# Mutating an antibody against a fungal WD40 repeat protein

The surface covered by this antibody Fv is a largely nonpolar stretch of β-strands and adjoining loops on a WD40 repeat domain-containing protein from Suillus luteus. Alanines and glycines lie among larger aromatic and aliphatic side chains, with charged residues in the loops.

Target sequence: MSQLIPSTTPIRTFEDREGKVMTVAIFPNRPRMVTGSDDKTLRLWDLETGVVLKKMEGHCSEVWALAVSRDGRMIASGDFDGQFIAWHGETGESLIT

Starting antibody: VH: QVQLVQSGAEVKKPGASVKVSCKASGFTSSKDLIHWVRQAPGQRLEWMGWILPYYDMEIYDAKFQGRVTITRDTSASTAYMELSSLRSEDTAVYYCARSTVIFTSLDVWGQGTLVTVSS VL: DIVMTQSPDSLAVSLGERATINCKSSQSLSGSGSQKKVLAWYQQKPGQPPKLLIYWLSTRASGVPDRFSGSGSGTDFTLTISSLQAEDVAVYYCKQGTVYTTFGGGTKVEIK

A model of the two together, with the target as the first chain:
């Protein structure tokens, strides 16, 4: 059996992969994204390094809705229980619950 | 009980801008969001965006991105919606409405502001 | 973007009869095992702002009569007026969202 060369290999391995990613938002003007997961968490990612900068906890249900403000300073997330959380875009720390 | 009171009707020419105010009275908190929703005559409700005034965070529907600016004056408990480059299709009643981070339905509505755009 | 499609566009119902309004979302509003707490219904009478009628799929807002009920699952949702009254003549809107919000196109309810 011949060994196949992988047709795609991730440039970076994301270090903290739990649950299914349900939604994603890309930050404006910087290589950063935030993901929402069915494990009830968000993850803030540095896209240049592939590192999880922050695992963001507080939701009580799957995170299905996500937005980043136009200036990248804040993140808003929503879950299927109708809970809304706002977060700092730089640190991923919760602003309100 | 929270009430939302909006500024009066406006008549504008195409190409102008309009700024509608929405003043909150009663108990308000850092968890309040103010939404803007418009309704052209005989048409459906159209969500434009919201502001979380305490944190000055705003999110817009893609349709309005680039023409709408939602701002606030926390000392006056007032949110503003400014719509630029007005067209006749922007003729509508503009509502503000409140939700909170723990209750995301729009439970309090302003009385509406008619904006008429005509040449 | 989630699209909310209401049917019918208008509905004529005799006083005391049942009115049924449907709303369909372009994607499921349910999480695994969760209630659909992101769906709401609004009533708008002529010349007035909308009023919250039903939130969290099926919970009546304060002061809303028992004849109003909400139900549904997945992508299909229903507002029911079990016994139509004269004061129920209005346009009814479904709405989804927590961060981004989408309204249905509305259903006008009239007395036959």
């Amino acid at each position: 059996m011949s060994q196949l060369i992988p047709s795609t290999t991730p440039i970076r391995t994301f270090e903290d992969r739990e649950g299914k990613v349900m939604t994603v938002a890309i930050f404006p003007n910087r290589p950063r994204m935030v993901t929402g997961s069915d494990d009830k968490t968000l993850r803030l990612w540095d896209l240049e390094t592939g590192v999880v900068l922050k695992k963001m906890e507080g939701h009580c249900s799957e995170v299905w809705a996500l937005a980043v403000s136009r200036d990248g300073r804040m993140i808003a997330s929503g879950d299927f229980d109708g809970q809304f959380i706002a977060w700092h875009g730089e640190t991923g720390e919760s602003l309100i619950t | 009980q929270v009430q939302l009171v909006q500024s009066g009707a406006e008549v504008k020419k195409p190409g102008a801008s309009v700024k509608v105010s929405c003043k909150a009275s009663g108990f308000t908190s850092s968890k309040d969001l103010i939404h803007w929703v418009r309704q052209a005559p005989g048409q459906r409700l159209e969500w434009m965006g919201w502001i979380l005034p305490y944190y000055d965070m705003e999110i817009y529907d893609a349709k309005f991105q680039g023409r709408v600016t939602i701002t606030r004056d926390t000392s006056a408990s007032t949110a503003y919606m400014e719509l630029s480059s007005l067209r006749s299709e922007d003729t509508a009643v503009y509502y503000c409405a409140r939700s909170t981070v723990i209750f995301t339905s729009l439970d309090v509505w302003g009385q509406g502001t008619l904006v008429t755009v005509s040449s | 973007d989630i699209v909310m499609t209401q049917s019918p566009d208008s509905l004529a119902v005799s006083l005391g009869e049942r009115a049924t309004i449907n709303c369909k979302s372009s994607q499921s509003l349910s999480g695994s095992g969760s209630q659909k707490k992101v769906l709401a219904w609004y009533q708008q009478k002529p010349g007035q702002p909308p009023k919250l009628l039903i939130y969290w799929l099926s919970t009546r807002a304060s002061g809303v009569p028992d004849r109003f009920s909400g139900s549904g699952s997945g992508t299909d949702f229903t507002l029911t007026i079990s016994s139509l009254q004269a004061e129920d003549v209005a346009v009814y809107y479904c709405k989804q969202g927590t961060v981004y919000t989408t309204f249905g196109g509305g259903t006008k309810v009239e007395i036959k």

All structures are models, and each verdict on binding comes from computation rather than experiment. Numbering is sequential along each chain. Antibody residues are marked VH or VL, and unmarked residues belong to the target. Each mutant is compared with the parent sequence, the best design at that point.

## VL S30G

This CDR-L1 mutant is predicted to preserve affinity. Serine and glycine both only graze Phe80. A backbone hydrogen bond between VL Lys37 and Phe80 disappears without evident cost, and the parent sequence stands.

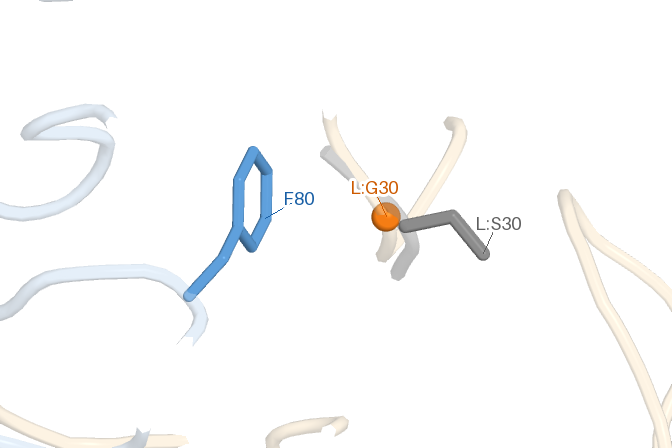
VL S30G beside Phe80, with the old side chain gray, the new one orange and target residues blue. Each close-up shows one of several predicted models, with close polar atoms joined by dashes; only those that persist from model to model count as bonds in the text.

## VL T98V and VL T101F

This CDR-L3 pair is expected to bind more tightly than the parent sequence. VL Thr98 rests against Gly82, whereas valine, with a methyl replacing the hydroxyl, also reaches Gly78 and Phe84. VL position 101 makes no stable target contact with either side chain, and VL Leu29 loses Trp64. Broader nonpolar packing may help, but neither mutation is isolated. Both are carried forward.

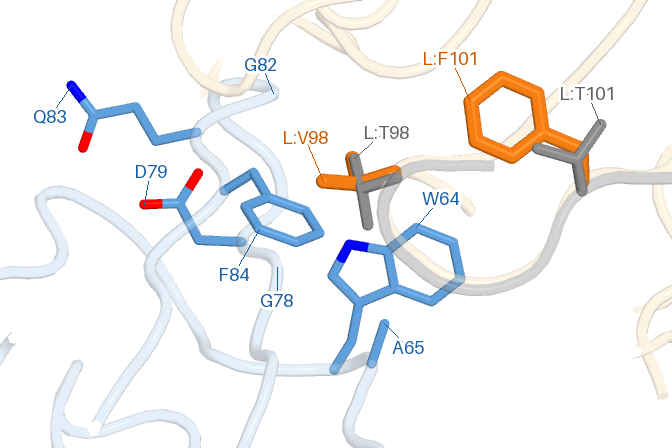
VL T98V and VL T101F, with target residues including Gly78, Gly82 and Phe84.

## VH T104M

Introduced into the parent sequence, VH T104M produces no net change in predicted binding. The CDR-H3 threonine skims Gly82 and Phe84, while methionine settles against Phe84. Elsewhere, VH Tyr60 gains Arg70 and VL Val98 gains Trp64, but VH Leu33 loses Phe84 and VL Val38 loses Phe80. These exchanges may cancel, and threonine stays.

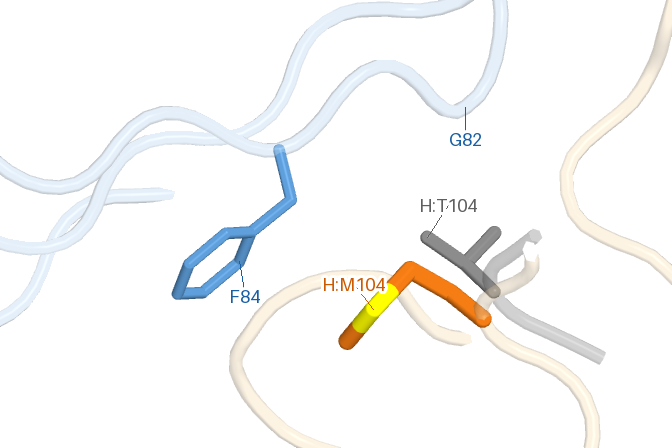
VH T104M with Gly82 and Phe84.

## VH K31Q and VL V99T

In the model, these mutations leave the antibody far worse at binding. In CDR-H1, glutamine gives up the contact of VH Lys31 with Ile96. In CDR-L3, VL Val99 lies against Ala65, Ser77 and Phe84, and threonine trades Ala65 for Ala76. Placing a hydroxyl on this mostly nonpolar patch could be costly, although either mutation may be responsible. New contacts from VH Ile59 to Val68 and Ser69, and a hydrogen bond from VH Tyr60 to Arg70, do not compensate. The pair is discarded.

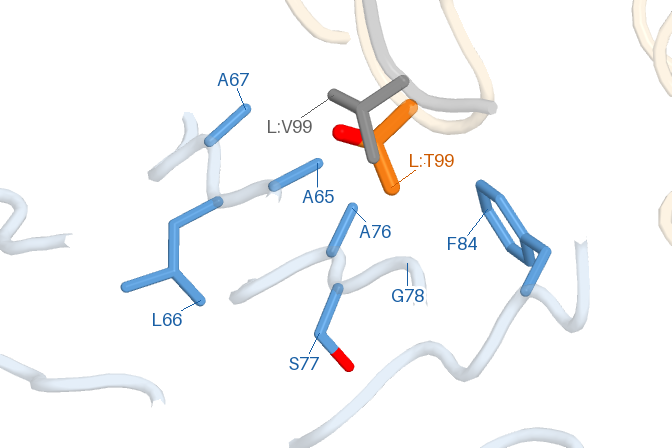
VL V99T with Ala65, Ala76, Ser77 and Phe84.

## VH L33W and VH Y55S

This mutant is predicted to lower affinity sharply. In CDR-H1, tryptophan keeps the leucine's contact with Phe84. In CDR-H2, serine loses all the packing of VH Tyr55 against Met74, Leu95 and Ile96, and VH Val101 also parts from Ile96. Uncovering this hydrophobic cluster is a plausible cause, though the bulkier tryptophan may contribute. Neither mutation is kept.

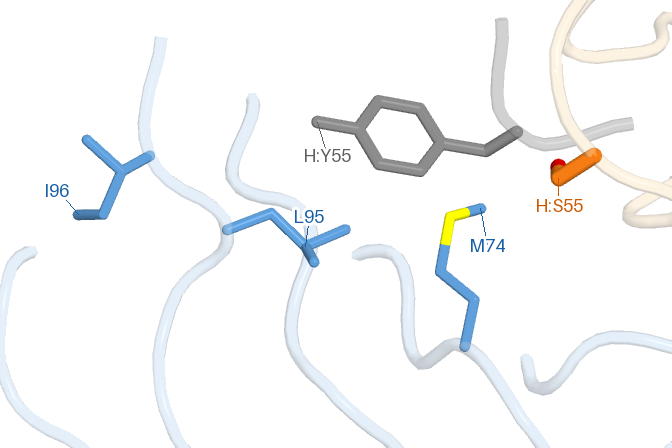
VH Y55S with Met74, Leu95 and Ile96.

## VH M57F

The prediction for VH M57F is tighter binding than the parent sequence. This CDR-H2 position touches Ser69, Met74, Ile75 and Ala76 both before and after, while nearby VH Leu52 gains Ile96. A rigid, flat ring may fit the same strand surface better than flexible methionine does. Phenylalanine is carried forward.

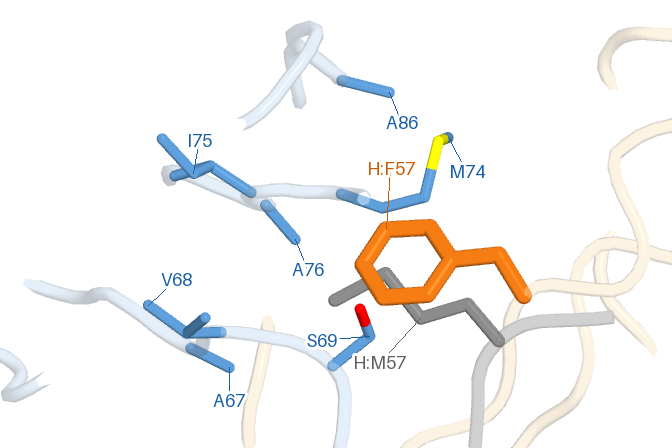
VH M57F with Ser69, Met74, Ile75 and Ala76.

## VL K37R

Placed in the parent sequence, VL K37R leaves computed binding essentially unchanged. Both long, positively charged side chains lie against Asp81, so this CDR-L1 site appears to accept either. Lysine remains.

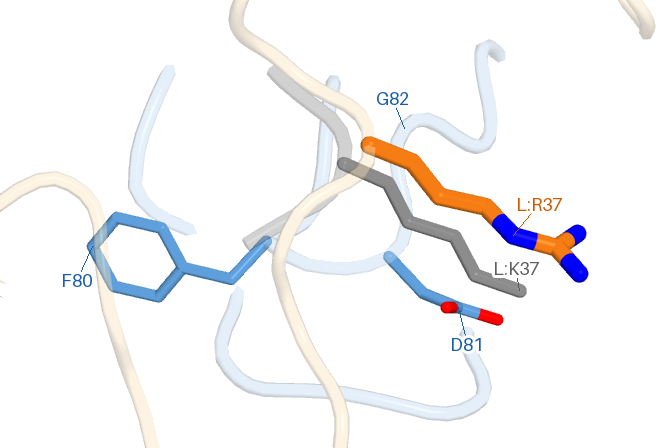
VL K37R with Phe80, Asp81 and Gly82.

## VH F57M and VL G31S

As modelled, this pair makes the antibody worse at binding. The restored methionine touches Arg73 and Met74, abandoning Ser69, Ile75 and Ala76. In CDR-L1, serine hydrogen-bonds to Glu62 and packs against it and Phe80, both of which glycine hardly reached. VL Ser34 gains a hydrogen bond to Glu62 as VL Ser32 loses one, VH Tyr60 gains Arg70, and VH Lys31 loses Ile96. Given the result for VH M57F alone, removing the ring is the likelier cause. Both mutations are dropped.

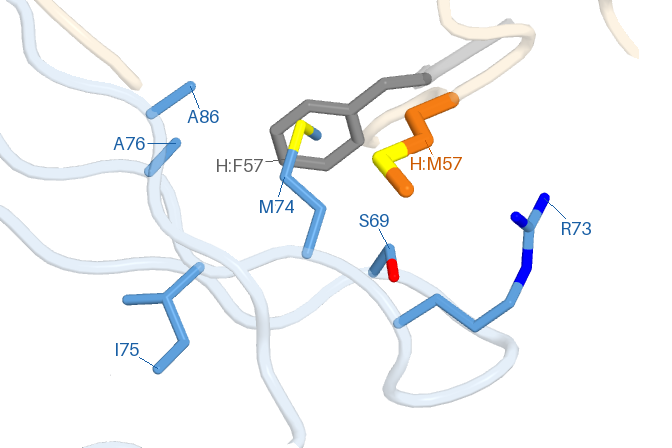
VH F57M with Ser69, Arg73, Met74, Ile75 and Ala76.

## VH F103R and VL K36A

This mutant is predicted to enhance affinity. VH position 103, in CDR-H3, has no persistent target contact before or after, and VL position 36, in CDR-L1, only brushes Phe80 in both cases. Elsewhere, VL Val98 gains Trp64 while VL Val99 loses Phe84. The contacts do not explain the improvement, and the two mutations are carried forward together.

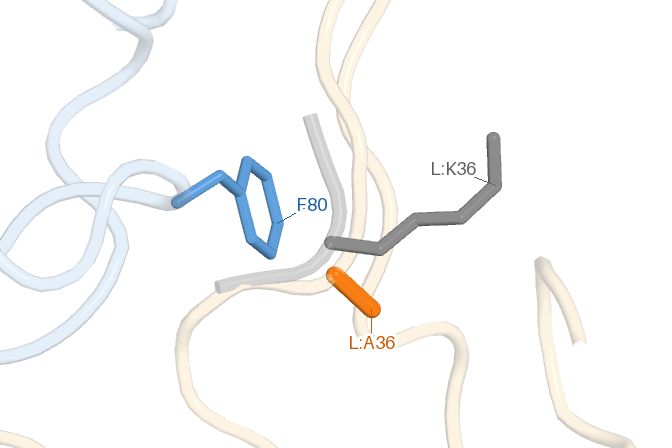
VL K36A beside Phe80.

## VH K31S and VH L52Y

In predicted binding, this pair is probably indistinguishable from the parent sequence. VH position 31 stays at the fringe of Thr97, while tyrosine moves the contact of VH position 52 from Ile96 to Phe84. The hydrogen bond of VH Tyr55 shifts from the backbone of Leu95 to that of Ile96, and VH Val101 loses Ile96. Packing seems merely redistributed, and neither mutation is retained.

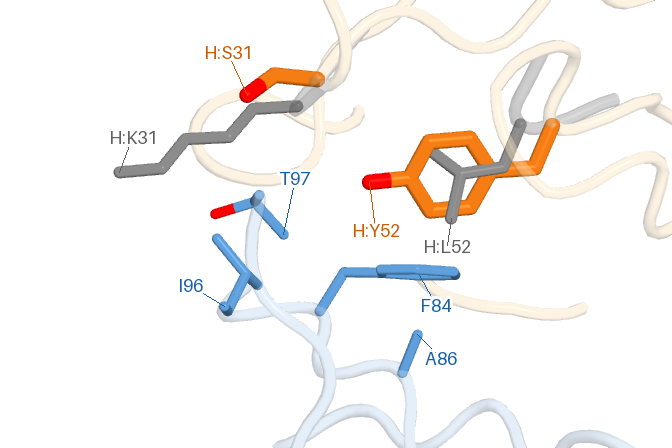
VH L52Y and VH K31S with Phe84, Ala86, Ile96 and Thr97.

## VL S34T and VL Y100F

Added to the parent sequence, these mutations produce no net change in modelled binding. VL position 34 remains only loosely near Glu62, Phe80 and Asp81, with threonine also grazing Ser61. In CDR-L3, phenylalanine covers Ala67 as tyrosine does, suggesting that the hydroxyl is dispensable. The parent sequence stands.

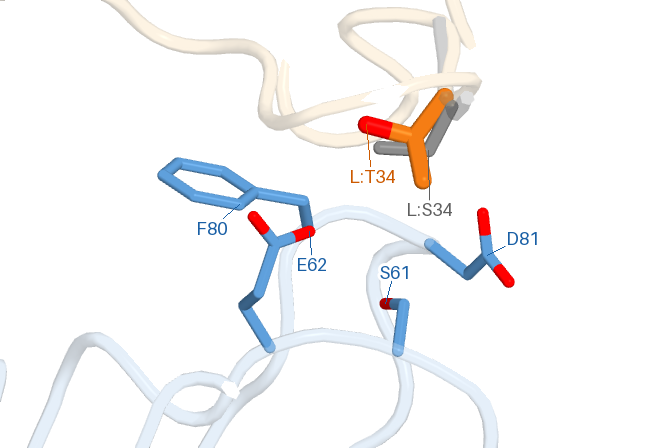
VL S34T with Ser61, Glu62, Phe80 and Asp81.

## VL L29I

In the model, VL L29I leaves the antibody no better or worse at binding. Both isomers pack against Trp64 from CDR-L1, so the position of the branch seems to matter little. Leucine stays.

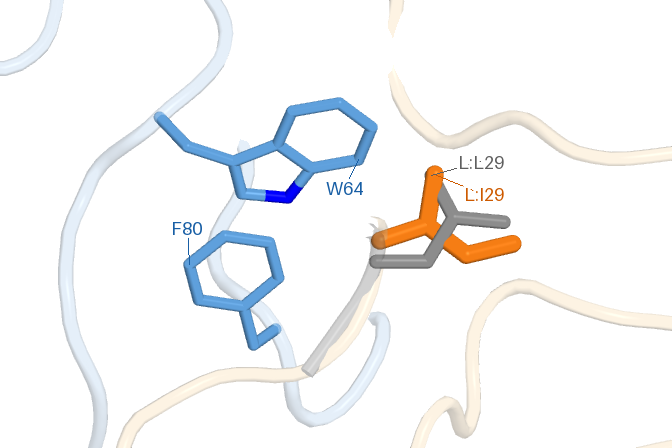
VL L29I with Trp64 and Phe80.

## VL S28K and VL V98T

This mutant is computed to preserve affinity. VL position 28, in CDR-L1, scarcely reaches Phe80 with either residue. VL Thr98 keeps Gly78 and Gly82 but exchanges the valine's packing against Trp64 and Phe84 for a hydrogen bond to Trp64. VL Ser32 loses its backbone hydrogen bond to Glu62. The new bond may offset the lost packing, and the result cautions against crediting valine alone for the earlier gain. The pair is not adopted.

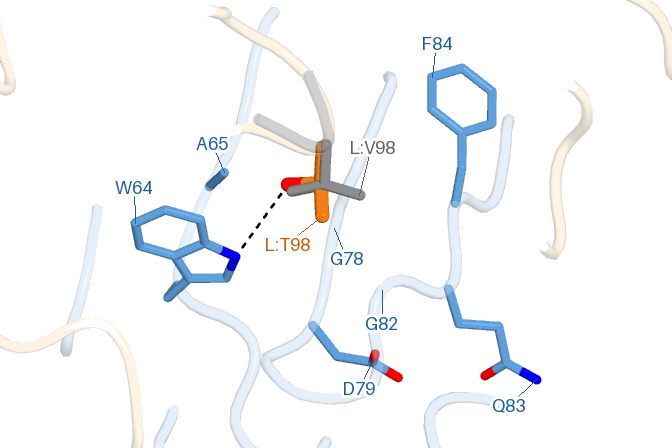
VL V98T with Trp64, Gly78, Gly82 and Phe84.

## VH S30D and VH V101L

This pair is expected to bind about as well as the parent sequence. In CDR-H1, aspartate loses the serine's marginal contact with Ile96. In CDR-H3, leucine retains the valine's packing against Phe84 and Ile96 and its backbone hydrogen bond with Phe84, which probably explains the tolerance. Neither mutation is kept.

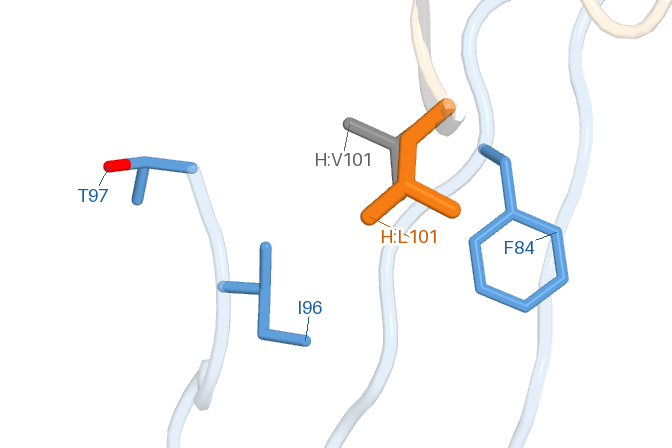
VH V101L with Phe84, Ile96 and Thr97.

## VH F57L and VL V99H

Introduced together, these mutations produce a large loss in predicted binding. In the parent sequence, VH Phe57 covers Ser69 and Met74 through Ala76, while VL Val99 fits against Ala65, Ala76 and Ser77. The mutant cannot be placed reliably on the target, so its contacts are unknown. Histidine may be too large and polar for the valine's site, and leucine may replace the ring poorly. Both are discarded.

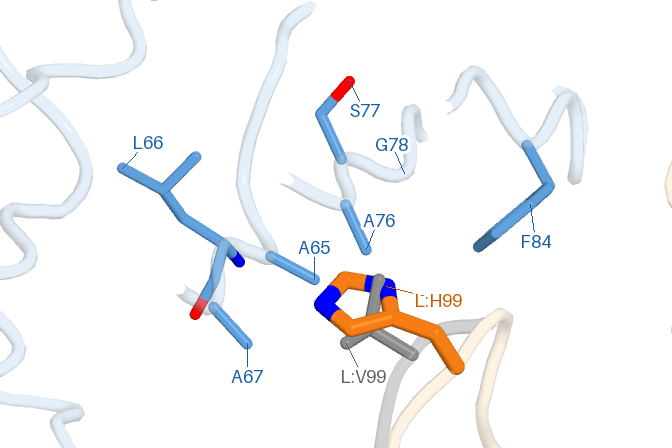
VL V99H with Ala65, Ala76 and Ser77.

## VH F57Y

As modelled, VH F57Y leaves the antibody worse at binding. Tyrosine keeps Met74 but leaves Ser69, Ile75 and Ala76 for Arg73 and Leu95. Its neighbours adjust: VH Tyr55 loses Met74, VH Trp50 and VH Ile59 gain it, and VH Ile59 also reaches Ser69. The added hydroxyl probably fits poorly where phenylalanine sits, displacing the ring. Phenylalanine stays.

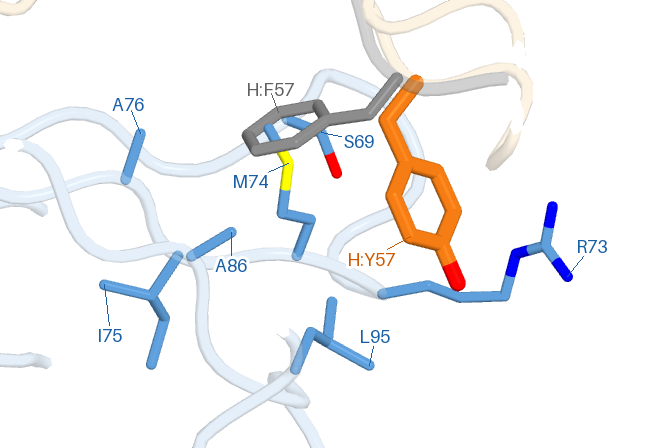
VH F57Y with Ser69, Arg73, Met74, Ala76 and Leu95.

## The resulting antibody and the target's preferences

The best design combines VH M57F and F103R with VL K36A, T98V and T101F. It is predicted to bind far better than the starting antibody, and its interface is modelled with confidence.

Final sequence: VH: QVQLVQSGAEVKKPGASVKVSCKASGFTSSKDLIHWVRQAPGQRLEWMGWILPYYDFEIYDAKFQGRVTITRDTSASTAYMELSSLRSEDTAVYYCARSTVIRTSLDVWGQGTLVTVSS VL: DIVMTQSPDSLAVSLGERATINCKSSQSLSGSGSQAKVLAWYQQKPGQPPKLLIYWLSTRASGVPDRFSGSGSGTDFTLTISSLQAEDVAVYYCKQGVVYFTFGGGTKVEIK

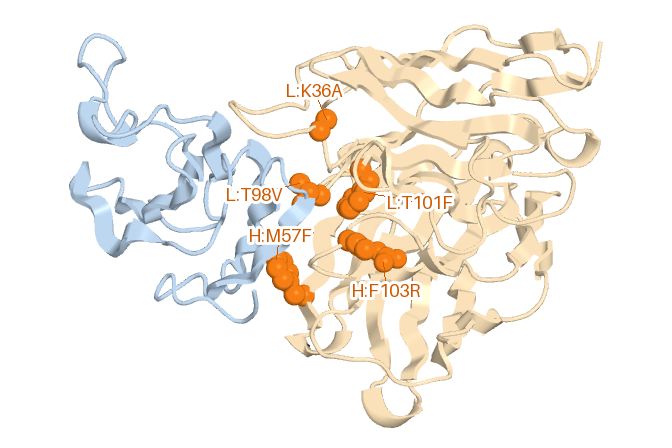
The whole final complex, with the target pale blue, the antibody pale orange and side chains that differ from the start as orange spheres.

The predictions favor nonpolar coverage of the strands by CDR-H2 and CDR-L3. The clearest preference is at VH position 57, where phenylalanine outperforms both methionine and tyrosine against Ser69 and Met74 through Ala76. Paired mutations suggest, less directly, keeping a large aromatic residue at VH position 55 over Met74, Leu95 and Ile96, and a small nonpolar one at VL position 99 against Ala65, Ala76 and Ser77.

Around these sites, VH Leu33, VH Trp50 and VH Val101 cover Phe84, while VL Leu29, VL Val38 and VL Val98 meet Trp64. Conservative exchanges appear tolerated at VH position 101 and VL positions 29, 37, 98 and 100. VH Arg103, VL Ala36 and VL Phe101 belong to favored pairs despite little or no target contact, and their individual roles remain unresolved.

The predictions argue against adding a hydroxyl to VH Phe57 and, more tentatively, against shrinking VH Tyr55 or making VL Val99 polar or bulky. They give no reason to trade this packing for extra hydrogen bonds to the target's loops.